Biochemist: We start with a nanobody against a glyoxalase-like domain-containing protein from Actinomycetes.

Target: MPHRSRLAVLLLDLPPAHHAAGTAFWAGATGRTAAPDPADDSWASLGSLAGGLHLEVQRTGEGTPPRWHVDVETDDVPAEVARLETLGARRLADMGSFWQMTDPAGLVFCVVGVQTGEAFERYAVAWP

Starting nanobody: EVQLVESGGRLVRTGGSLRLSCAASGFISDIPSVGWFRQAPGKEREVVAAIQVDDGRTWHADSVKGRFTISRDNAKNTVYLQMNSLKPEDTAVYYCAAVGRRTSGGLLRMYWGQGTQVTVSS

Backbone model:
């Protein structure tokens, strides 16, 4: 089934103990200013990188490890999950609105519906 | 601000049952799904079960299938985890997490509660 996908979001997951310092570090490291969400301060944007890739910071739960993960956005979540499985990904959880998966090495990532509008149209890769 | 409040965690004996609750409050424009996660000491957090809000479809991890059931009260913004046939390896802090959007078509986000301790004794 033809469909499109791309890496859309690079997320920095930071527990409360490291959230302020880690956000400040990565804002400085990338030459950006953190823009906290005015309605939800657990979330902050560091802006868009080349290719329309969003750089985001999320405050996670206490005791969770700091980590990076990526979101793959697609116009057909079932088709993209199936395609990634042929490449060796494994399903972890059907969260309804997205699938949580691992790559063959065990790195966690998410497959989500289109979130970035025009950036998706401009940069997504088509698959037969 | 978004708040998720877990409740119901306590000490139970092996083979016992326990029901966890997760209530969401605060400003979230859309919550398409809710999940239960757990973290045992020294282990990474793992997903246990999830439910899709609009159609009620559920998913359960293999380690808990047949023993745990996620459900939602249609009249309340509350999600439950019914835990039966509990084993010592189910001992963990259990976290509720909601997946939601700030606005329609916006980035999906996960919102976490502070957790509730479940301890299963031999």
């Amino acid at each position: 089934m033809p469909h499109r996908s791309r890496l859309a979001v690079l997320l920095l997951d930071l527990p409360p103990a490291h959230h302020a310092a880690g956000t400040a570090f990565w804002a400085g490291a990338t030459g950006r200013t953190a823009a906290p969400d005015p309605a939800d301060d657990s979330w902050a944007s560091l802006g868009s990188l080349a290719g329309g890739l969003h750089l985001e910071v999320q405050r996670t739960g206490e005791g969770t490890p700091p980590r990076w993960h990526v979101d793959v956005e697609t116009d057909d979540v079932p088709a993209e999950v199936a395609r990634l499985e042929t490449l060796g990904a494994r399903r972890l959880a059907d969260m309804g609105s997205f699938w949580q998966m691992t790559d063959p090495a065990g790195l966690v990532f998410c497959v989500v519906g289109v979130q970035t509008g025009e950036a998706f149209e401009r940069y997504a890769v088509a698959w037969p | 601000e978004v708040q998720l409040v877990e409740s119901g965690g306590r000490l139970v004996r092996t083979g016992g049952s326990l029901r966890l609750s997760c209530a969401a409050s605060g400003f979230i424009s859309d919550i398409p799904s809710v999940g239960w996660f757990r973290q045992a000491p020294g282990k990474e957090r793992e997903v246990v079960a999830a439910i899709q809000v609009d159609d009620g479809r559920t998913w359960h991890a293999d380690s808990v299938k047949g023993r745990f059931t996620i459900s939602r009260d249609n009249a309340k913004n509350t999600v439950y985890l019914q835990m039966n046939s509990l084993k010592p390896e189910d001992t963990a802090v259990y976290y509720c997490a909601a997946v939601g959007r700030r606005t329609s078509g916006g980035l999906l986000r996960m919102y976490w509660g502070q957790g509730t301790q479940v301890t299963v004794s031999s």

How does it sit on the target?

Structural biologist: It has no reliably predicted placement. All structures and binding outcomes here are computational estimates, and none has been measured. Numbering runs sequentially along each chain, without an antibody scheme. Each candidate is built on and compared with the best design so far, the template.

Biochemist: What does S33M/Q52R/L108F/R109K do?

Structural biologist: It alters all three of the nanobody's CDR loops, at residues with no dependable contacts. The candidate ranks lower. Its placement is also uncertain, so contacts cannot say why.

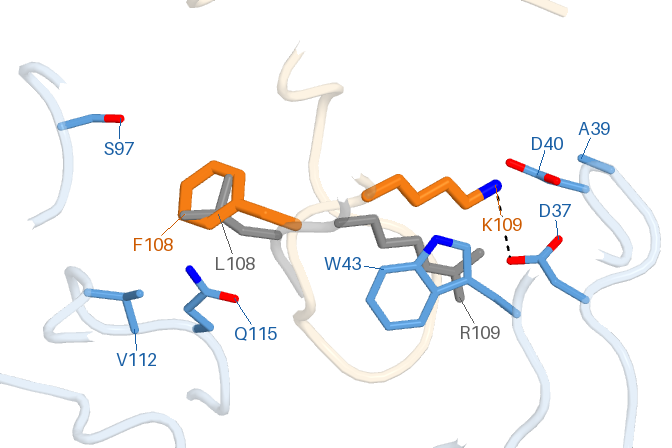
L108F/R109K near target Asp37, Trp43 and Gln115, with old side chains gray, new ones orange and target residues blue. The close-ups each come from a single predicted structure, whose polar contacts are dashed; the text follows the consensus of the predictions, so the two can differ.

Biochemist: And F27I/P32G/L108Y/R109N?

Structural biologist: These CDR1 and CDR3 residues likewise have no assignable partners. The set is predicted to weaken binding. The pose stays unresolved, and no single substitution can be blamed.

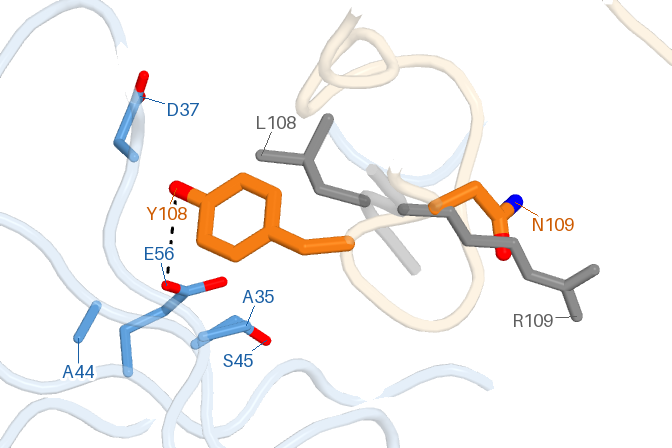
L108Y/R109N in overlaid binders, near target Asp37, Ser45 and Glu56.

Biochemist: What about P32A alone?

Structural biologist: This removes a rigid CDR1 proline whose contacts are unknown. It ranks lower, still without a settled pose. Alanine may loosen the loop, but that is conjecture.

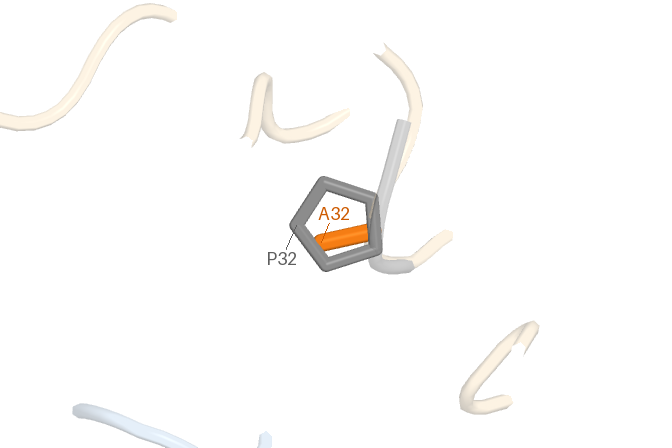
P32A in overlaid binders, with no target residue close enough to draw.

Biochemist: How does G35K/A50G/G105R/L107Y fare?

Structural biologist: It adds two positive charges and an aromatic ring, again where no partners are established. Binding is predicted to weaken, and no trustworthy interface emerges to explain it.

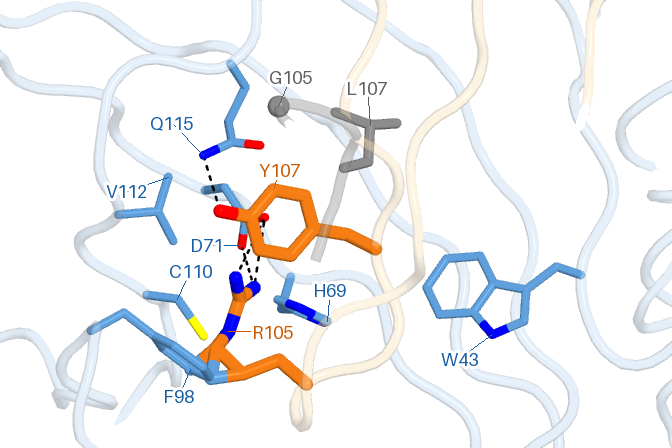
G105R/L107Y near target Trp43, Asp71 and Phe98.

Biochemist: What happens with Q52N?

Structural biologist: Gln52 in CDR2, with no defined contacts, keeps its amide but becomes one carbon shorter. This ranks higher and becomes the template. The nanobody now has a credible pose, with Asn52 resting against target Gly96 and hydrogen bonding to its backbone. Glycine leaves the backbone accessible, and the shorter amide probably reaches it at a suitable distance.

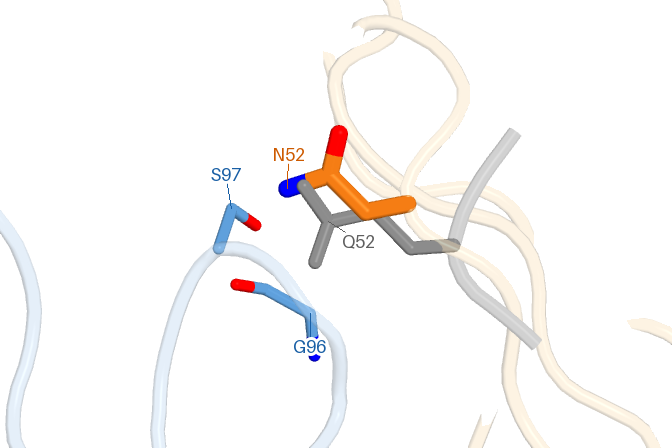
Q52N beside target Gly96 and Ser97.

Biochemist: On that template, what about D30S/S33A/V34M/R109K?

Structural biologist: Binder Asp30 and Val34 have no steady partners, but Ser33 hydrogen bonds to target Ser97 and the Met95 backbone. Binder Arg109 forms a salt bridge with target Asp37 and lies against Trp43. The candidate ranks lower, and its placement becomes uncertain. Losing the serine hydroxyl is a plausible cause, though it is not isolated.

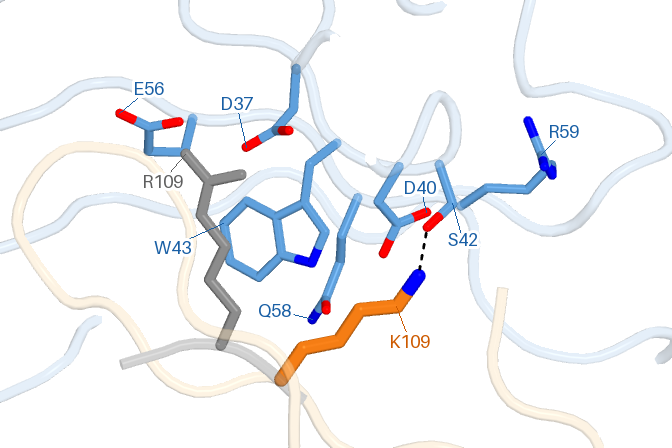
R109K near target Asp37, Asp40 and Trp43.

Biochemist: And L107Q?

Structural biologist: Leu107 in CDR3 nestles against target His54, Glu56 and Gln115. Glutamine is predicted to weaken binding greatly, leaving no reliable pose. Those neighbours are polar, but their ring faces and carbon stretches apparently prefer a hydrophobic partner.

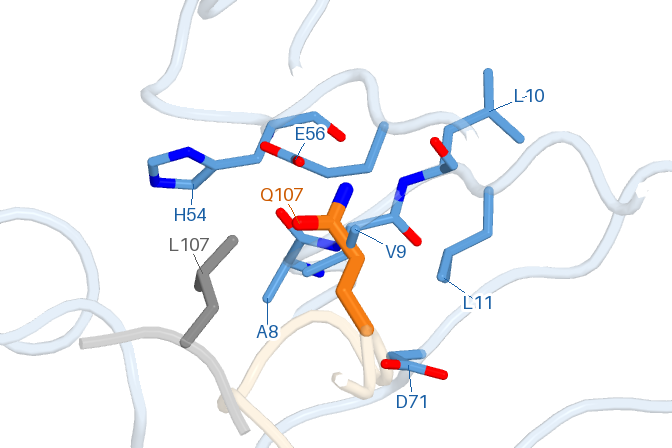
L107Q in overlaid binders, near target Val9, His54 and Glu56.

Biochemist: What does P32N/W59R/L107Q/L108Q do?

Structural biologist: Besides replacing Leu107, it removes binder Pro32 from target Ser97, Trp59 from target Ala93 and Asp94, and the Leu108 side chain from target Gln115, which also bonds to that leucine's backbone. It ranks far lower and cannot be placed reliably. Lost packing is the likely reason, though L107Q alone already causes a large drop.

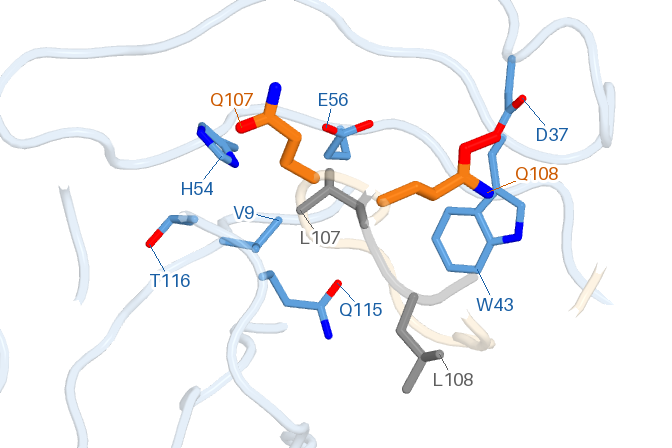
L107Q/L108Q near target His54, Glu56 and Gln115.

Biochemist: How about I28T/V53T/D54R/G105D?

Structural biologist: Of these binder residues, only Gly105 reaches the target, grazing Gln115. Predicted binding weakens sharply, and the pose is no longer defined. An aspartate might be repelled by target Glu56 or restrict CDR3, but the other substitutions could matter too.

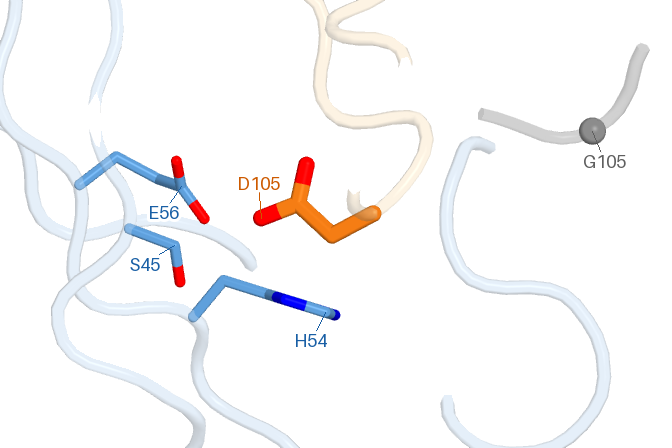
G105D in overlaid binders, near target Ser45, His54 and Glu56.

Biochemist: What comes of R109Y?

Structural biologist: Binder Arg109 pairs with target Asp37 and leans on Trp43. With tyrosine, the candidate ranks far lower and has no dependable placement. A ring could still offer packing, so the missing positive charge seems the likelier problem.

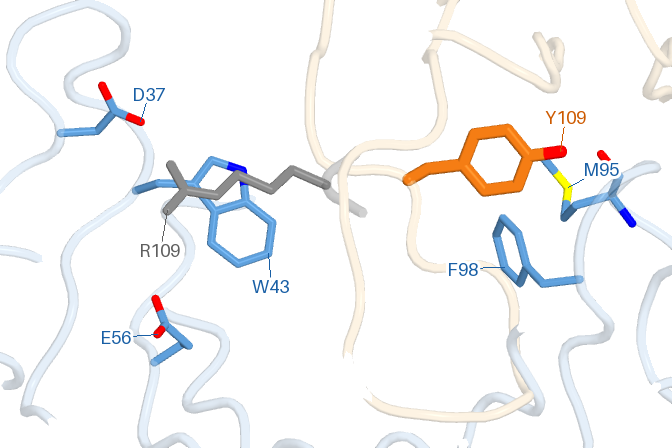
R109Y in overlaid binders, near target Asp37 and Trp43.

Biochemist: And S33W?

Structural biologist: Binder Ser33 makes those hydrogen bonds to target Met95 and Ser97. Tryptophan is predicted to weaken binding severely, with no clear pose remaining. It removes the hydroxyl and is probably too bulky to sit so near the target's loop.

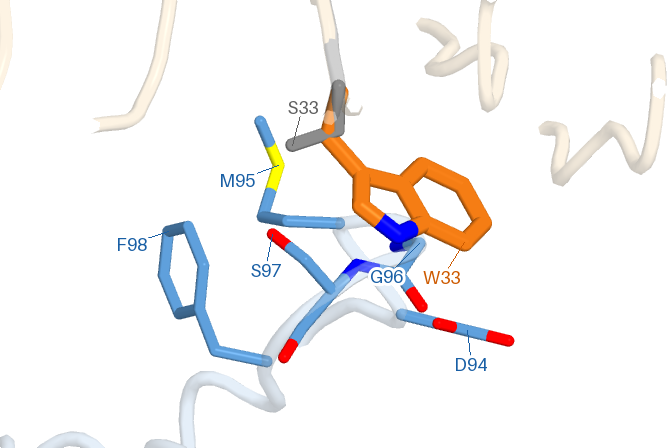
S33W in overlaid binders, near target Met95, Gly96 and Ser97.

Biochemist: What about S29L/P32L/V53T/R109K?

Structural biologist: Binder Ser29 and Val53 lack steady contacts, Pro32 touches target Ser97, and Arg109 engages target Asp37 and Trp43. This candidate ranks far higher, so all four substitutions enter the template. Lys109 keeps both partners and also bridges to target Asp40, while binder Leu107 gains packing against Trp43. Leu32 still meets target Ser97; Leu29 and Thr53 make no lasting contact.

Lysine may fit better between the aspartates. However, R109K also appears in two lower-ranking combinations, so the credit belongs to the set.

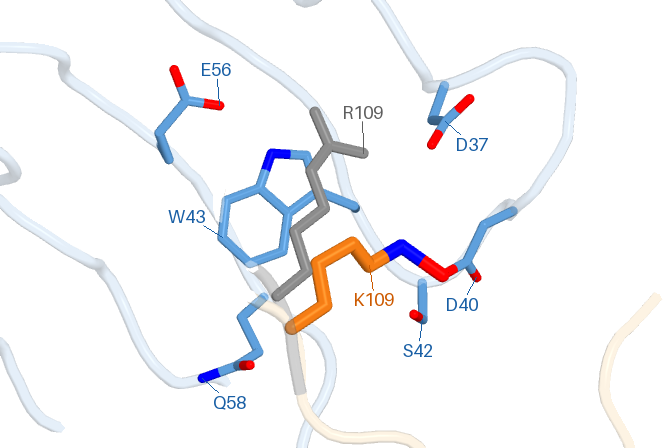
R109K among target Asp37, Asp40 and Trp43.

Biochemist: How does R57K fare?

Structural biologist: Arg57 in CDR2 forms a salt bridge with target Asp94 and a hydrogen bond to the Gly96 backbone. Lysine ranks lower and holds neither contact. Charge alone seems insufficient here, since arginine's longer, branched end can engage both partners at once.

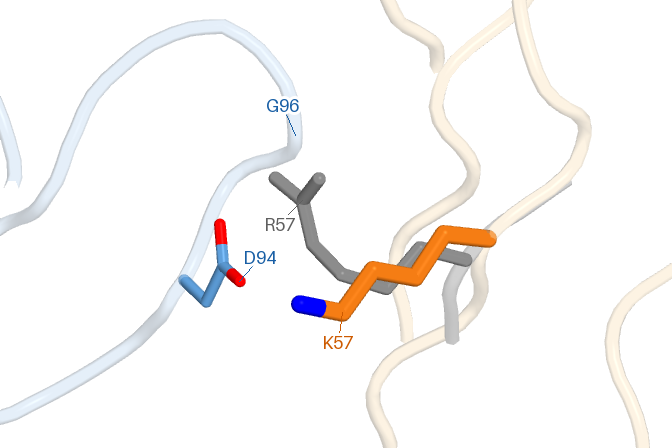
R57K near target Asp94 and Gly96.

Biochemist: What does L107H do?

Structural biologist: In this template, binder Leu107 touches target Val9, Trp43, Glu56 and Gln115. The substitution is predicted to weaken binding greatly. Histidine loses Gln115 but keeps the others, and it packs and hydrogen bonds with target His54. Binder Leu108 also gains target Phe98. These contacts hardly explain the drop; as with glutamine, burying a polar group may cost more than it returns.

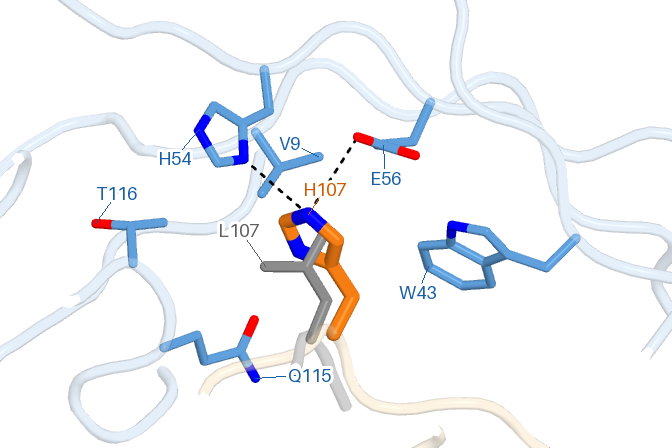
L107H near target Val9, Trp43, His54 and Gln115.

Biochemist: And T103E?

Structural biologist: Thr103 in CDR3 has no steady target partner. Glutamate is predicted to strengthen binding and joins the template, although it makes no persistent contact either. Elsewhere, binder Ser33 and Gln39 gain hydrogen bonds to the backbones of target Ser97 and Glu62, respectively. Binder Arg45, Val47 and Leu107 lose their respective packing against target Thr64, Ala93 and Trp43. A small shift in seating is possible, but the cause is unclear.

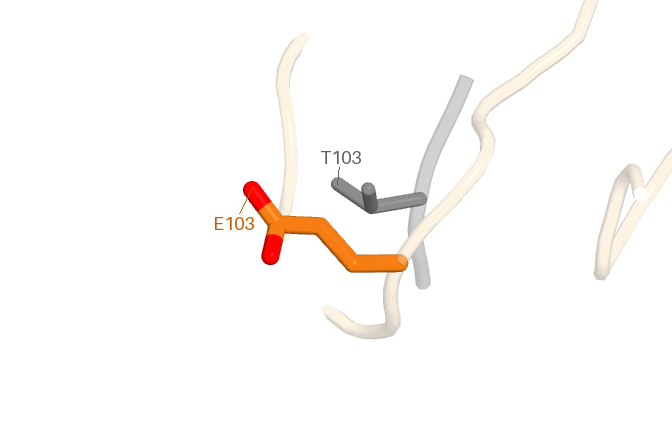
T103E, with no target residue close enough to draw.

Biochemist: What happens with L29S/V34N/T53V/S104T?

Structural biologist: None of these binder residues consistently touches the target. The candidate ranks about the same, so the template stays. Thr104 now touches and hydrogen bonds to target Asp37, and binder Arg102 and Leu107 gain target Trp43. However, Arg102 leaves target Ala39, Ser33 loses its bond to the target's Ser97 backbone, and binder Glu1 approaches the like-charged target Asp40. Gains and losses may cancel.

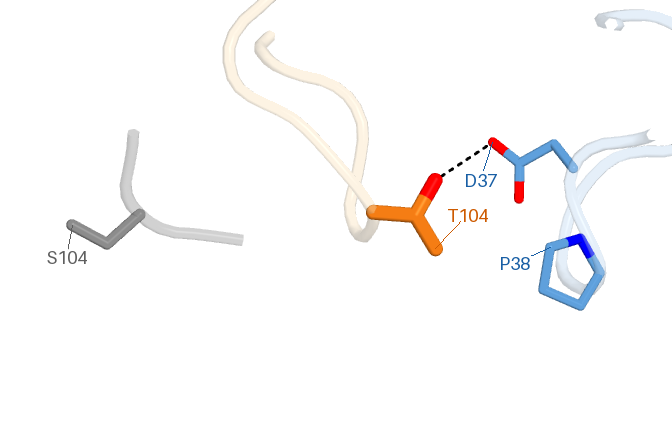
S104T in overlaid binders, near target Asp37 and Pro38.

Biochemist: Which design is best overall?

Structural biologist: The one carrying S29L/P32L/Q52N/V53T/T103E/R109K. It ranks far higher than the start and has a confidently predicted interface.

Final nanobody: EVQLVESGGRLVRTGGSLRLSCAASGFILDILSVGWFRQAPGKEREVVAAINTDDGRTWHADSVKGRFTISRDNAKNTVYLQMNSLKPEDTAVYYCAAVGRRESGGLLKMYWGQGTQVTVSS

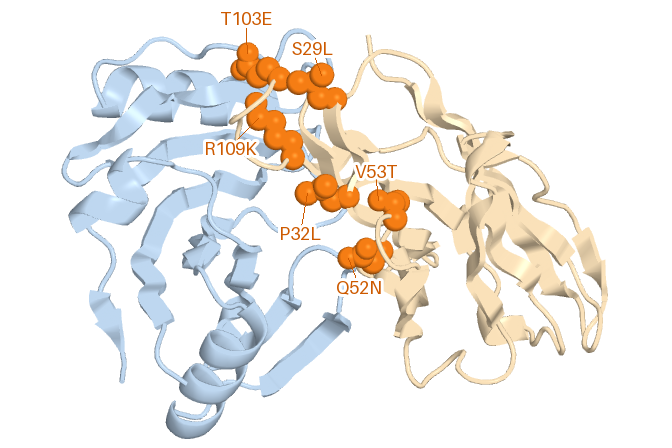
The whole final complex, with the target pale blue, the binder pale orange and side chains that differ from the start as orange spheres.

Biochemist: So what does this target want from a binder?

Structural biologist: The predictions favor close hydrogen bonding along the target's Asp94 to Ser97 stretch: a small hydroxyl at binder position 33, a short amide at 52 and arginine at 57. Hydrophobic packing surrounds these bonds, though its parts are not tested singly. Binder Phe37, Val47 and Ala50 meet target Met95, Trp59 covers target Ala93 and Asp94, and Val99 and Met110 meet target Phe98. The framework also contributes, with Glu44 pairing with target Arg67.

In CDR3, they favor leucine at 107, against target Val9, His54, Glu56 and Gln115, and a positive side chain at 109. The final Lys109 holds target Asp37 and Trp43, while target Asp40 lies against binder Tyr111. Glutamate is favored at 103 despite lacking a direct partner.

They disfavor bulk at binder position 33, lysine at 57, polar replacements at 107 and an uncharged ring at 109. Neither a conserved charge nor an added hydrogen bond guarantees stronger predicted binding.